# Minibinder interface with a DUF488 domain-containing protein

The target was a DUF488 domain-containing protein.

Target sequence: MTDRIRTRRIHDPVSDDDGYRVLVDRVWPRGISKQAAALDEWCRELAPSTELRKWFGHDPERWQGFREAYRDELAQCPEALSRLMEQMEKGRVTLLYSASDREHNQAVVLAEVLAQEWAETMGPNESSSPVCYADQVRDTGANRG

Starting binder: SAILFHYLVMLHYLYYKFERLGYLKEAEQVKKVLEELEKIKDIEEKTEVAVEYGKKYKPIMEEKEAQ

Backbone model:
Amino acid sequence: MTDRIRTRRIHDPVSDDDGYRVLVDRVWPRGISKQAAALDEWCRELAPSTELRKWFGHDPERWQGFREAYRDELAQCPEALSRLMEQMEKGRVTLLYSASDREHNQAVVLAEVLAQEWAETMGPNESSSPVCYADQVRDTGANRG
Amino acid sequence: SAILFHYLVMLHYLYYKFERLGYLKEAEQVKKVLEELEKIKDIEEKTEVAVEYGKKYKPIMEEKEAQ
């Protein structure tokens, strides 16, 4: 799964390993032309809402709240997520973003969601165990992560 | 709920894959299930239906891929 999804800044040089290139910003990034971006898809549908993006404002103290709220928004978009999962079957999908923070942005959260759903859908027990890592041996209750 | 979300994602994925691979009968069947699911307002009922059909169509896709 990790080989099929990754994140990159849209301003990074295009790589022949990128596969299907998807921008997940709602507004077109400054300082890059459409030709230079070489996108396969501009997926505004999966970008965070304008309200959530403005609330987050790239504030590190709001990162966990952003992750939770954005995951809730993504839960309303199963069709678009599934479309990207179908692309992941064909090859790597690279989620592109314009934010300068490479670790705390929407593409990181979306990649985590897609990777989890990919593993649960492709695993031997998807139809009976939708949250597969809940079956791990960490049944202490205190350190569930 | 996480269960409903997973099965909705699974059913949409199965629809795209059946369609891409040319299993148009199965694709149409899953599409109708997805249309019926959109009409269900009760989350518990919606979850039960999504799980039922996910468990029905996932093995059908796996069987076709094994051939």

All structures and binding outcomes here were computed, and none was measured.

## The first helix and its neighbours

Design 1 gave the binder glutamine in place of Phe5, leucine in place of Tyr13 and asparagine in place of Lys55. Phe5 had touched target Ala75, Leu81 and Glu117. Tyr13 had rested against target Met85, Glu86, Thr121 and Met122 and hydrogen-bonded to Glu89, while Lys55 had no consistent contact. The variant's predicted binding fell far below the starting binder's. No reliable pose emerged, possibly because two interface rings were lost together.

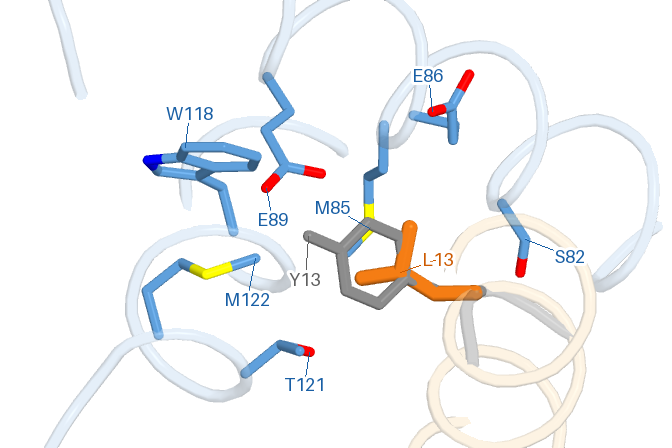
Leucine (orange) in place of binder Tyr13 (gray), overlaid on the earlier pose, with target residues including Met85, Glu89 and Met122 in blue. The close-ups each come from a single predicted structure, whose polar contacts are dashed; a bond that most other predictions lack is treated as absent in the text.

Design 2 had tyrosine in place of binder His12, which had lain against target Pro78 and Glu79. Taken alone, this edit was predicted to tighten binding, and the design became the current lead. Tyrosine kept both partners, and binder Tyr16 gained packing against target Glu79. The larger ring probably covered this surface better.

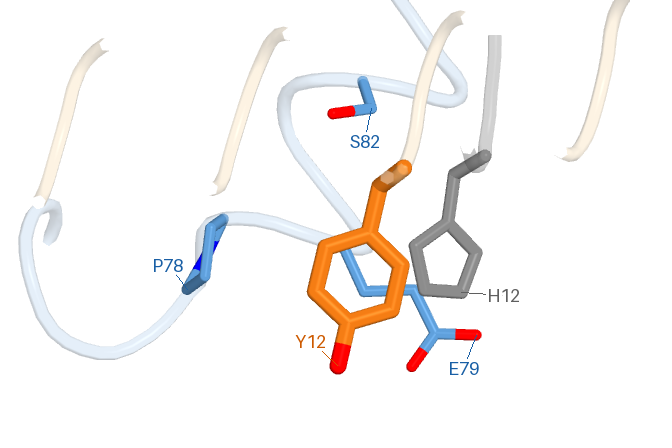
Tyrosine in place of binder His12, beside target Pro78, Glu79 and Ser82.

Design 3 had alanine in place of Gly54, a residue on the binder's third helix with no lasting target contact. The edit left modelled binding essentially unaltered and was not kept. Alanine did not engage the target either, which likely explained the tie.

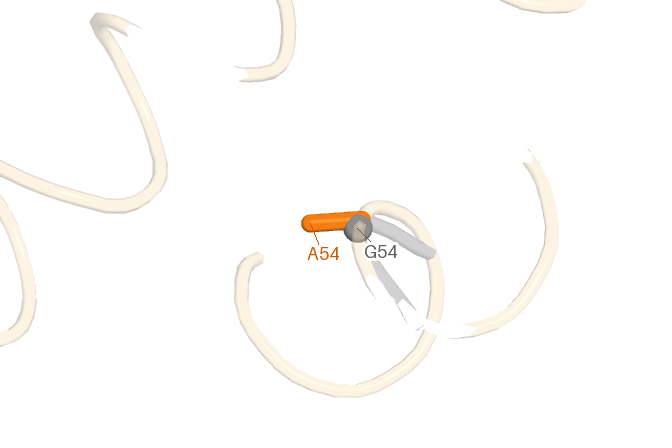
Alanine in place of binder Gly54, with the old binder overlaid on the new pose and no target residue near enough to draw.

## Contacts along target Glu79 to Glu89

Design 4 had phenylalanine in place of binder Tyr16, which had hydrogen-bonded to target Glu79 and leaned on Glu79, Ser82, Arg83 and Glu86. Its predicted binding outperformed the current lead's, so Phe16 was carried forward with Tyr12. The pose shifted, and the ring kept its packing partners without the hydrogen bond. This polar patch apparently suited a nonpolar ring, perhaps because charged side chains also offer hydrocarbon stems to pack against.

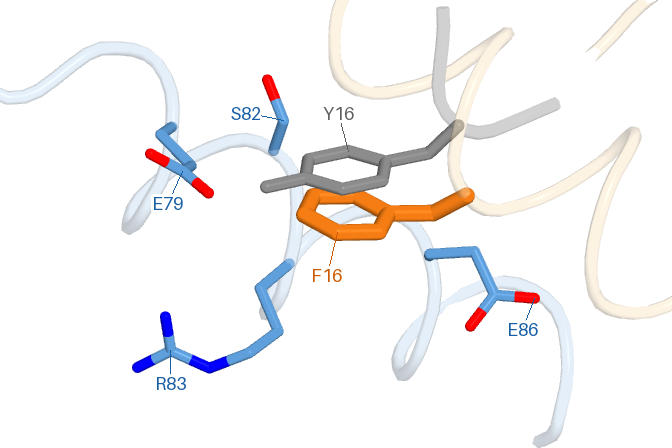
Phenylalanine in place of binder Tyr16, among target Glu79, Ser82, Arg83 and Glu86.

Design 5 combined glutamate in place of binder Tyr7, arginine in place of Phe16 and methionine in place of Lys58. Tyr7 had no regular partner, Phe16 had covered the patch around target Ser82, and Lys58 had touched target Thr121 and hydrogen-bonded to its backbone. The variant was expected to bind less tightly than the current lead. In a shifted pose, Arg16 formed a salt bridge with target Glu79 and a hydrogen bond to Ser82, but sat near the like charge of Arg83. Binder Met58 kept only the packing, and Val9 lost its backbone hydrogen bond to target Ser82. Repulsion and lost bonds may have outweighed the gains.

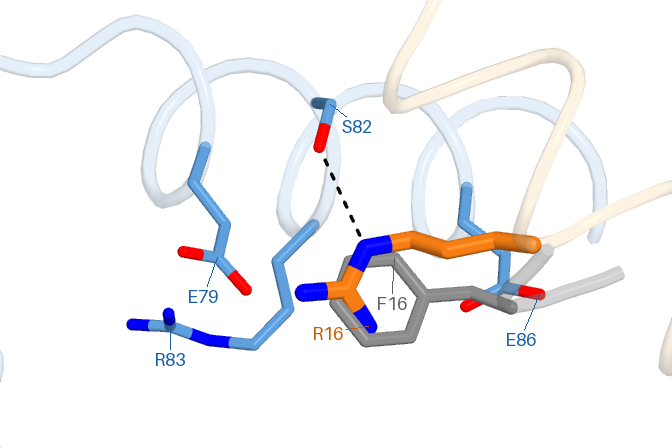
Arginine in place of binder Phe16, among target Glu79, Ser82, Arg83 and Glu86.

Design 6 had histidine in place of binder Phe16, asparagine in place of Lys17 and valine in place of Thr47. Phe16 had covered that same patch, Lys17 had formed a salt bridge with target Glu89, and Thr47 had no stable contact. Together the edits sharply reduced predicted binding. The pose was uncertain, so contacts could not explain the loss.

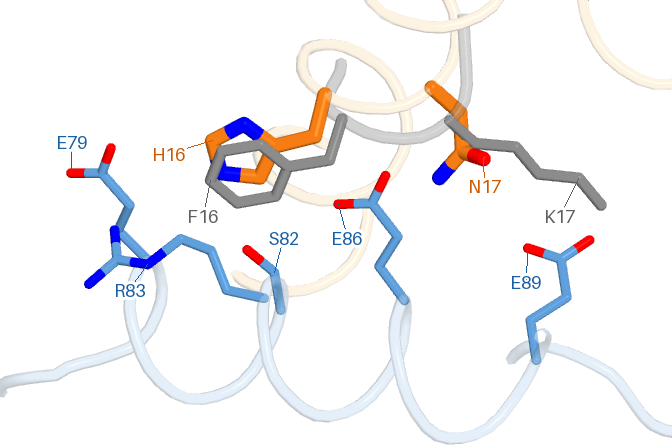
Histidine and asparagine in place of binder Phe16 and Lys17, near target Ser82, Glu86 and Glu89.

Design 7 had only leucine in place of binder Lys17, the partner of target Glu89. Its computed binding paralleled the current lead's, and lysine stayed. Leucine still touched Glu89, but the salt bridge vanished, as did the hydrogen bond from binder Tyr13. Neither seemed essential, perhaps because water competes for such polar contacts.

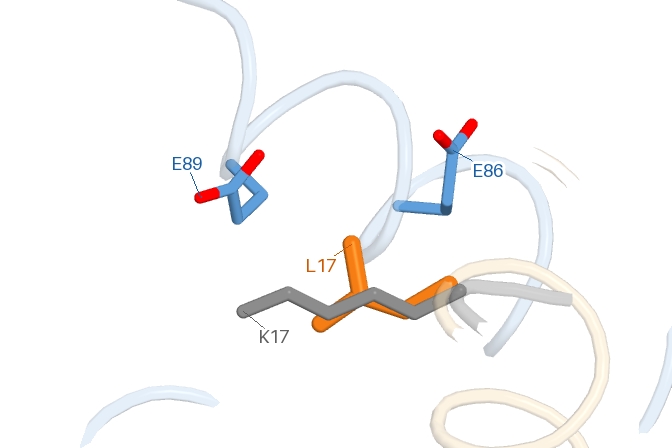
Leucine in place of binder Lys17, beside target Glu86 and Glu89.

## Around the binder's N-terminus

Design 8 had valine in place of binder Tyr7, which had no persistent target contact. Taken alone, it was predicted to bind about as tightly as the current lead and was not kept. The pose moved and Val7 reached target Pro130. Binder Ile3, Phe5 and His6 gained contacts, though His6 left target Glu120. The added contacts evidently brought no net benefit.

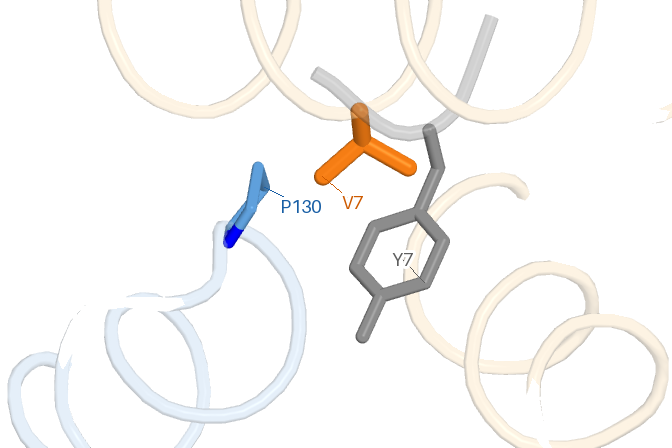
Valine in place of binder Tyr7, next to target Pro130.

Design 9 had phenylalanine in place of binder His6, histidine in place of Tyr12 and aspartate in place of Tyr13. His6 had hydrogen-bonded to target Glu117 and touched Glu120, Tyr12 had covered target Pro78 and Glu79, and Tyr13 had occupied the site at target Met85 and Met122. These edits greatly reduced modelled binding, and no dependable pose remained. Aspartate plausibly suited a site of methionines and glutamates poorly, but its share could not be separated.

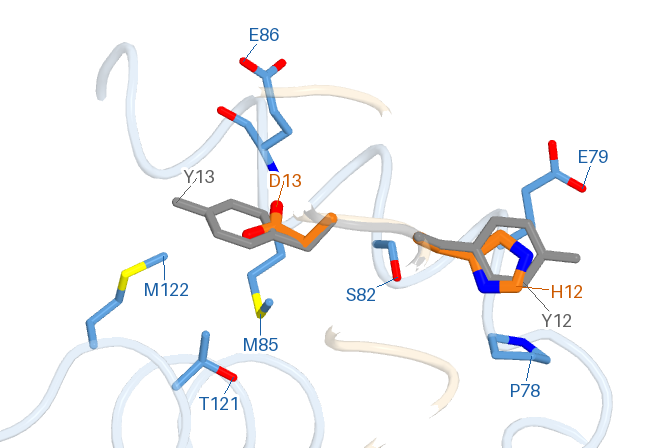
Aspartate and histidine in place of binder Tyr13 and Tyr12, overlaid on the earlier pose near target Pro78, Met85 and Glu86.

Design 10 had just glutamine in place of binder Phe5, whose ring had met target Ala75, Leu81 and Glu117. Its predicted binding underperformed the current lead's. Glutamine kept only Ala75, the pose shifted, and binder Phe16 lost target Glu86. A polar amide probably could not replace the ring's hydrophobic packing.

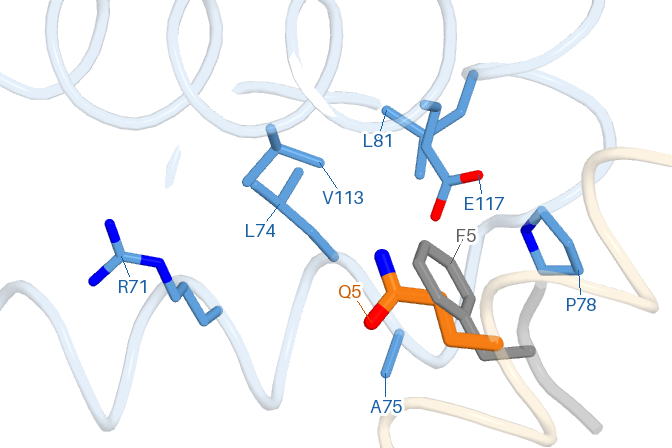
Glutamine in place of binder Phe5, near target Ala75, Leu81 and Glu117.

Design 11 had valine in place of binder Ser1, phenylalanine in place of Ile3 and isoleucine in place of Thr47. Only Ile3 had a steady partner, target Val131. The variant was expected to bind more weakly than the current lead. Phe3 met target Tyr133 instead, and the other two still lacked partners. These contacts offered no clear explanation.

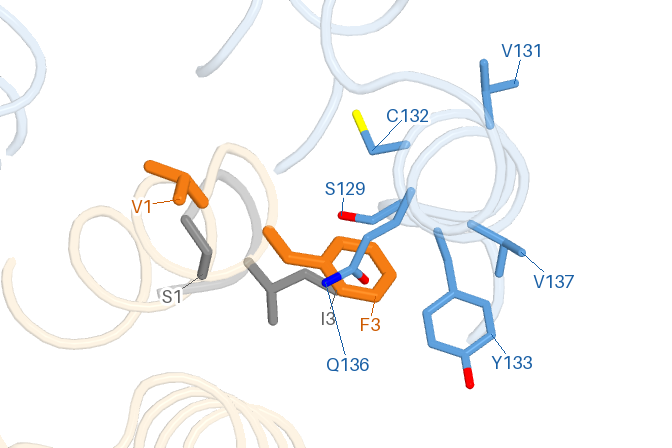
Phenylalanine and valine in place of binder Ile3 and Ser1, near target Val131 and Tyr133.

## Along the first helix's binding face

Design 12 had tryptophan in place of binder Phe5, phenylalanine in place of Tyr13 and glutamine in place of Phe16. The old rings had occupied the sites around target Leu81, Met85 and Ser82, respectively. The combination cut predicted binding steeply. In a shifted pose, Trp5 traded target Glu117 for Val113, Phe13 kept its packing but lost the bond to target Glu89, and Gln16 held only target Ser82. Lost coverage at binder position 16 or extra bulk at position 5 may have contributed.

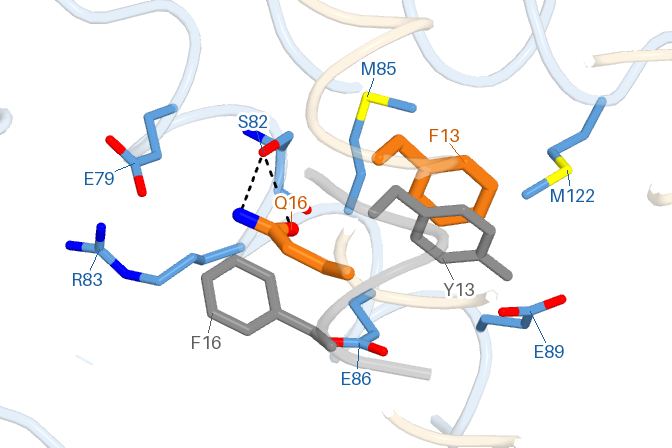
Phenylalanine and glutamine in place of binder Tyr13 and Phe16, near target Ser82, Met85 and Glu86.

Design 13 had asparagine in place of binder His6, which had bonded to target Glu117 and rested on Glu120. Its computed binding trailed the current lead's. The pose moved and asparagine only grazed both glutamates, suggesting that it was too short.

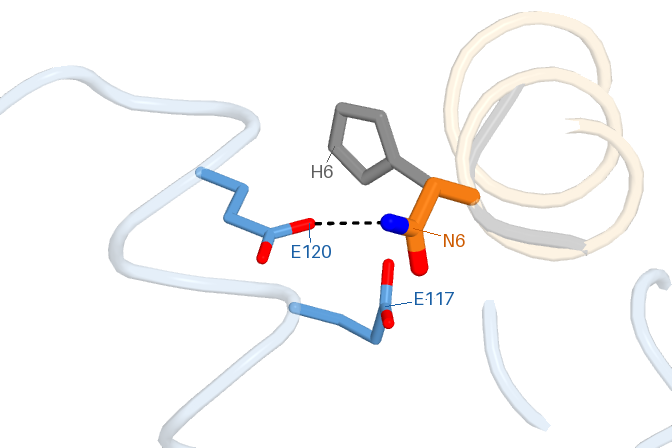
Asparagine in place of binder His6, with the old binder overlaid on the new pose beside target Glu117 and Glu120.

Design 14 had asparagine in place of binder Phe16, which had spanned target Glu79, Ser82, Arg83 and Glu86. By itself, the edit was predicted to loosen binding relative to the current lead. Asparagine made only a hydrogen bond to target Ser82, while binder Val9 lost its backbone bond to that serine. Broad packing appeared to matter more here than hydrogen bonding.

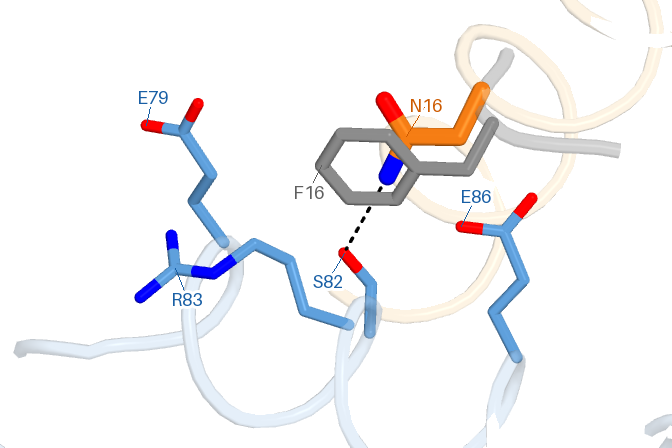
Asparagine in place of binder Phe16, among target Glu79, Ser82, Arg83 and Glu86.

Design 15 had glutamate in place of binder Arg20, which had formed salt bridges with target Glu86 and Glu89 while lying against Lys90. In this binder, the edit drastically reduced predicted binding. No trustworthy pose was found, most likely because attraction to the target's glutamates had turned into repulsion.

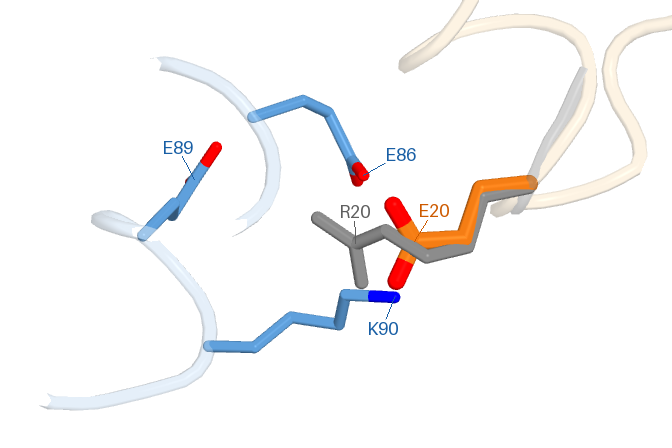
Glutamate in place of binder Arg20, overlaid on the earlier pose beside target Glu86, Glu89 and Lys90.

Design 16 had phenylalanine in place of binder Tyr13, glutamate in place of Lys32 and lysine in place of Glu45. Tyr13 had covered target Met85, Glu86, Thr121 and Met122 and bonded to Glu89. The other two, on the second and third helices, had no regular contacts. Its predicted binding surpassed the current lead's, and all three edits were kept. Phe13 retained the packing without the hydrogen bond. A less polar ring may have suited the methionines, but it also appeared in the far poorer design 12, and the charge swaps could have contributed.

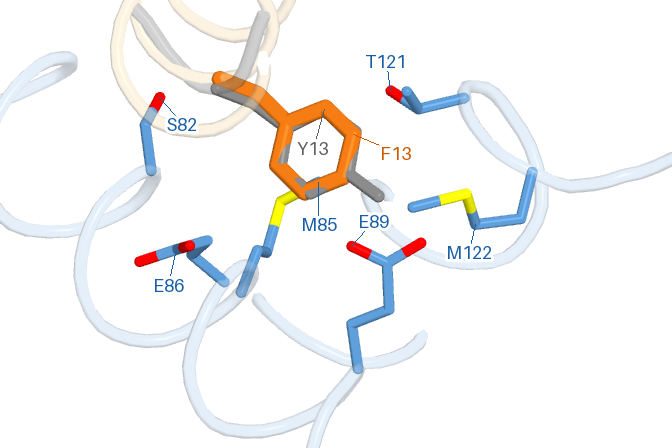
Phenylalanine in place of binder Tyr13, near target Met85, Glu86, Thr121 and Met122.

## The whole interface

Design 16 was the best overall, with a confidently modelled interface and far better predicted binding than the start. It carried Tyr12, Phe13, Phe16, Glu32 and Lys45.

Final binder: SAILFHYLVMLYFLYFKFERLGYLKEAEQVKEVLEELEKIKDIEKKTEVAVEYGKKYKPIMEEKEAQ

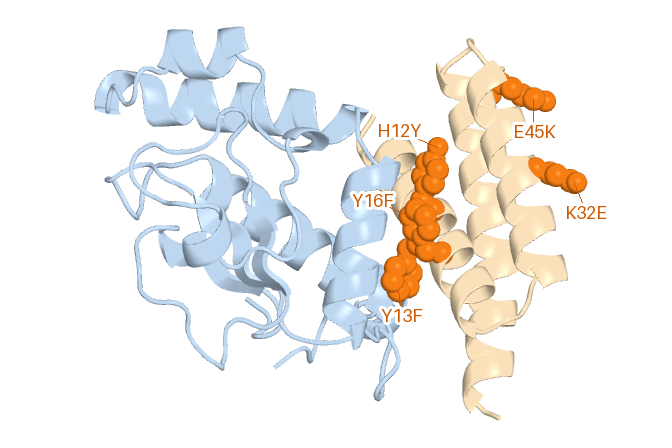
The final complex, with the target pale blue, the binder pale orange and side chains that differ from the start as orange spheres.

The predictions favored a row of aromatic rings on the binder's first helix: Phe5 against target Leu81, Tyr12 against Pro78, Phe13 against Met85 and Met122, and Phe16 across Ser82 and its neighbours. They also favored histidine at binder position 6, reaching target Glu117, and a positive side chain at position 20, facing target Glu86 and Glu89. Binder positions 7, 17 and 54 tolerated the nonpolar replacements tried.

The predictions argued against glutamine at position 5, asparagine at 6 or 16, and especially negative charge at 20. Designs without a ring at position 13 also fared very poorly, although each carried other edits too.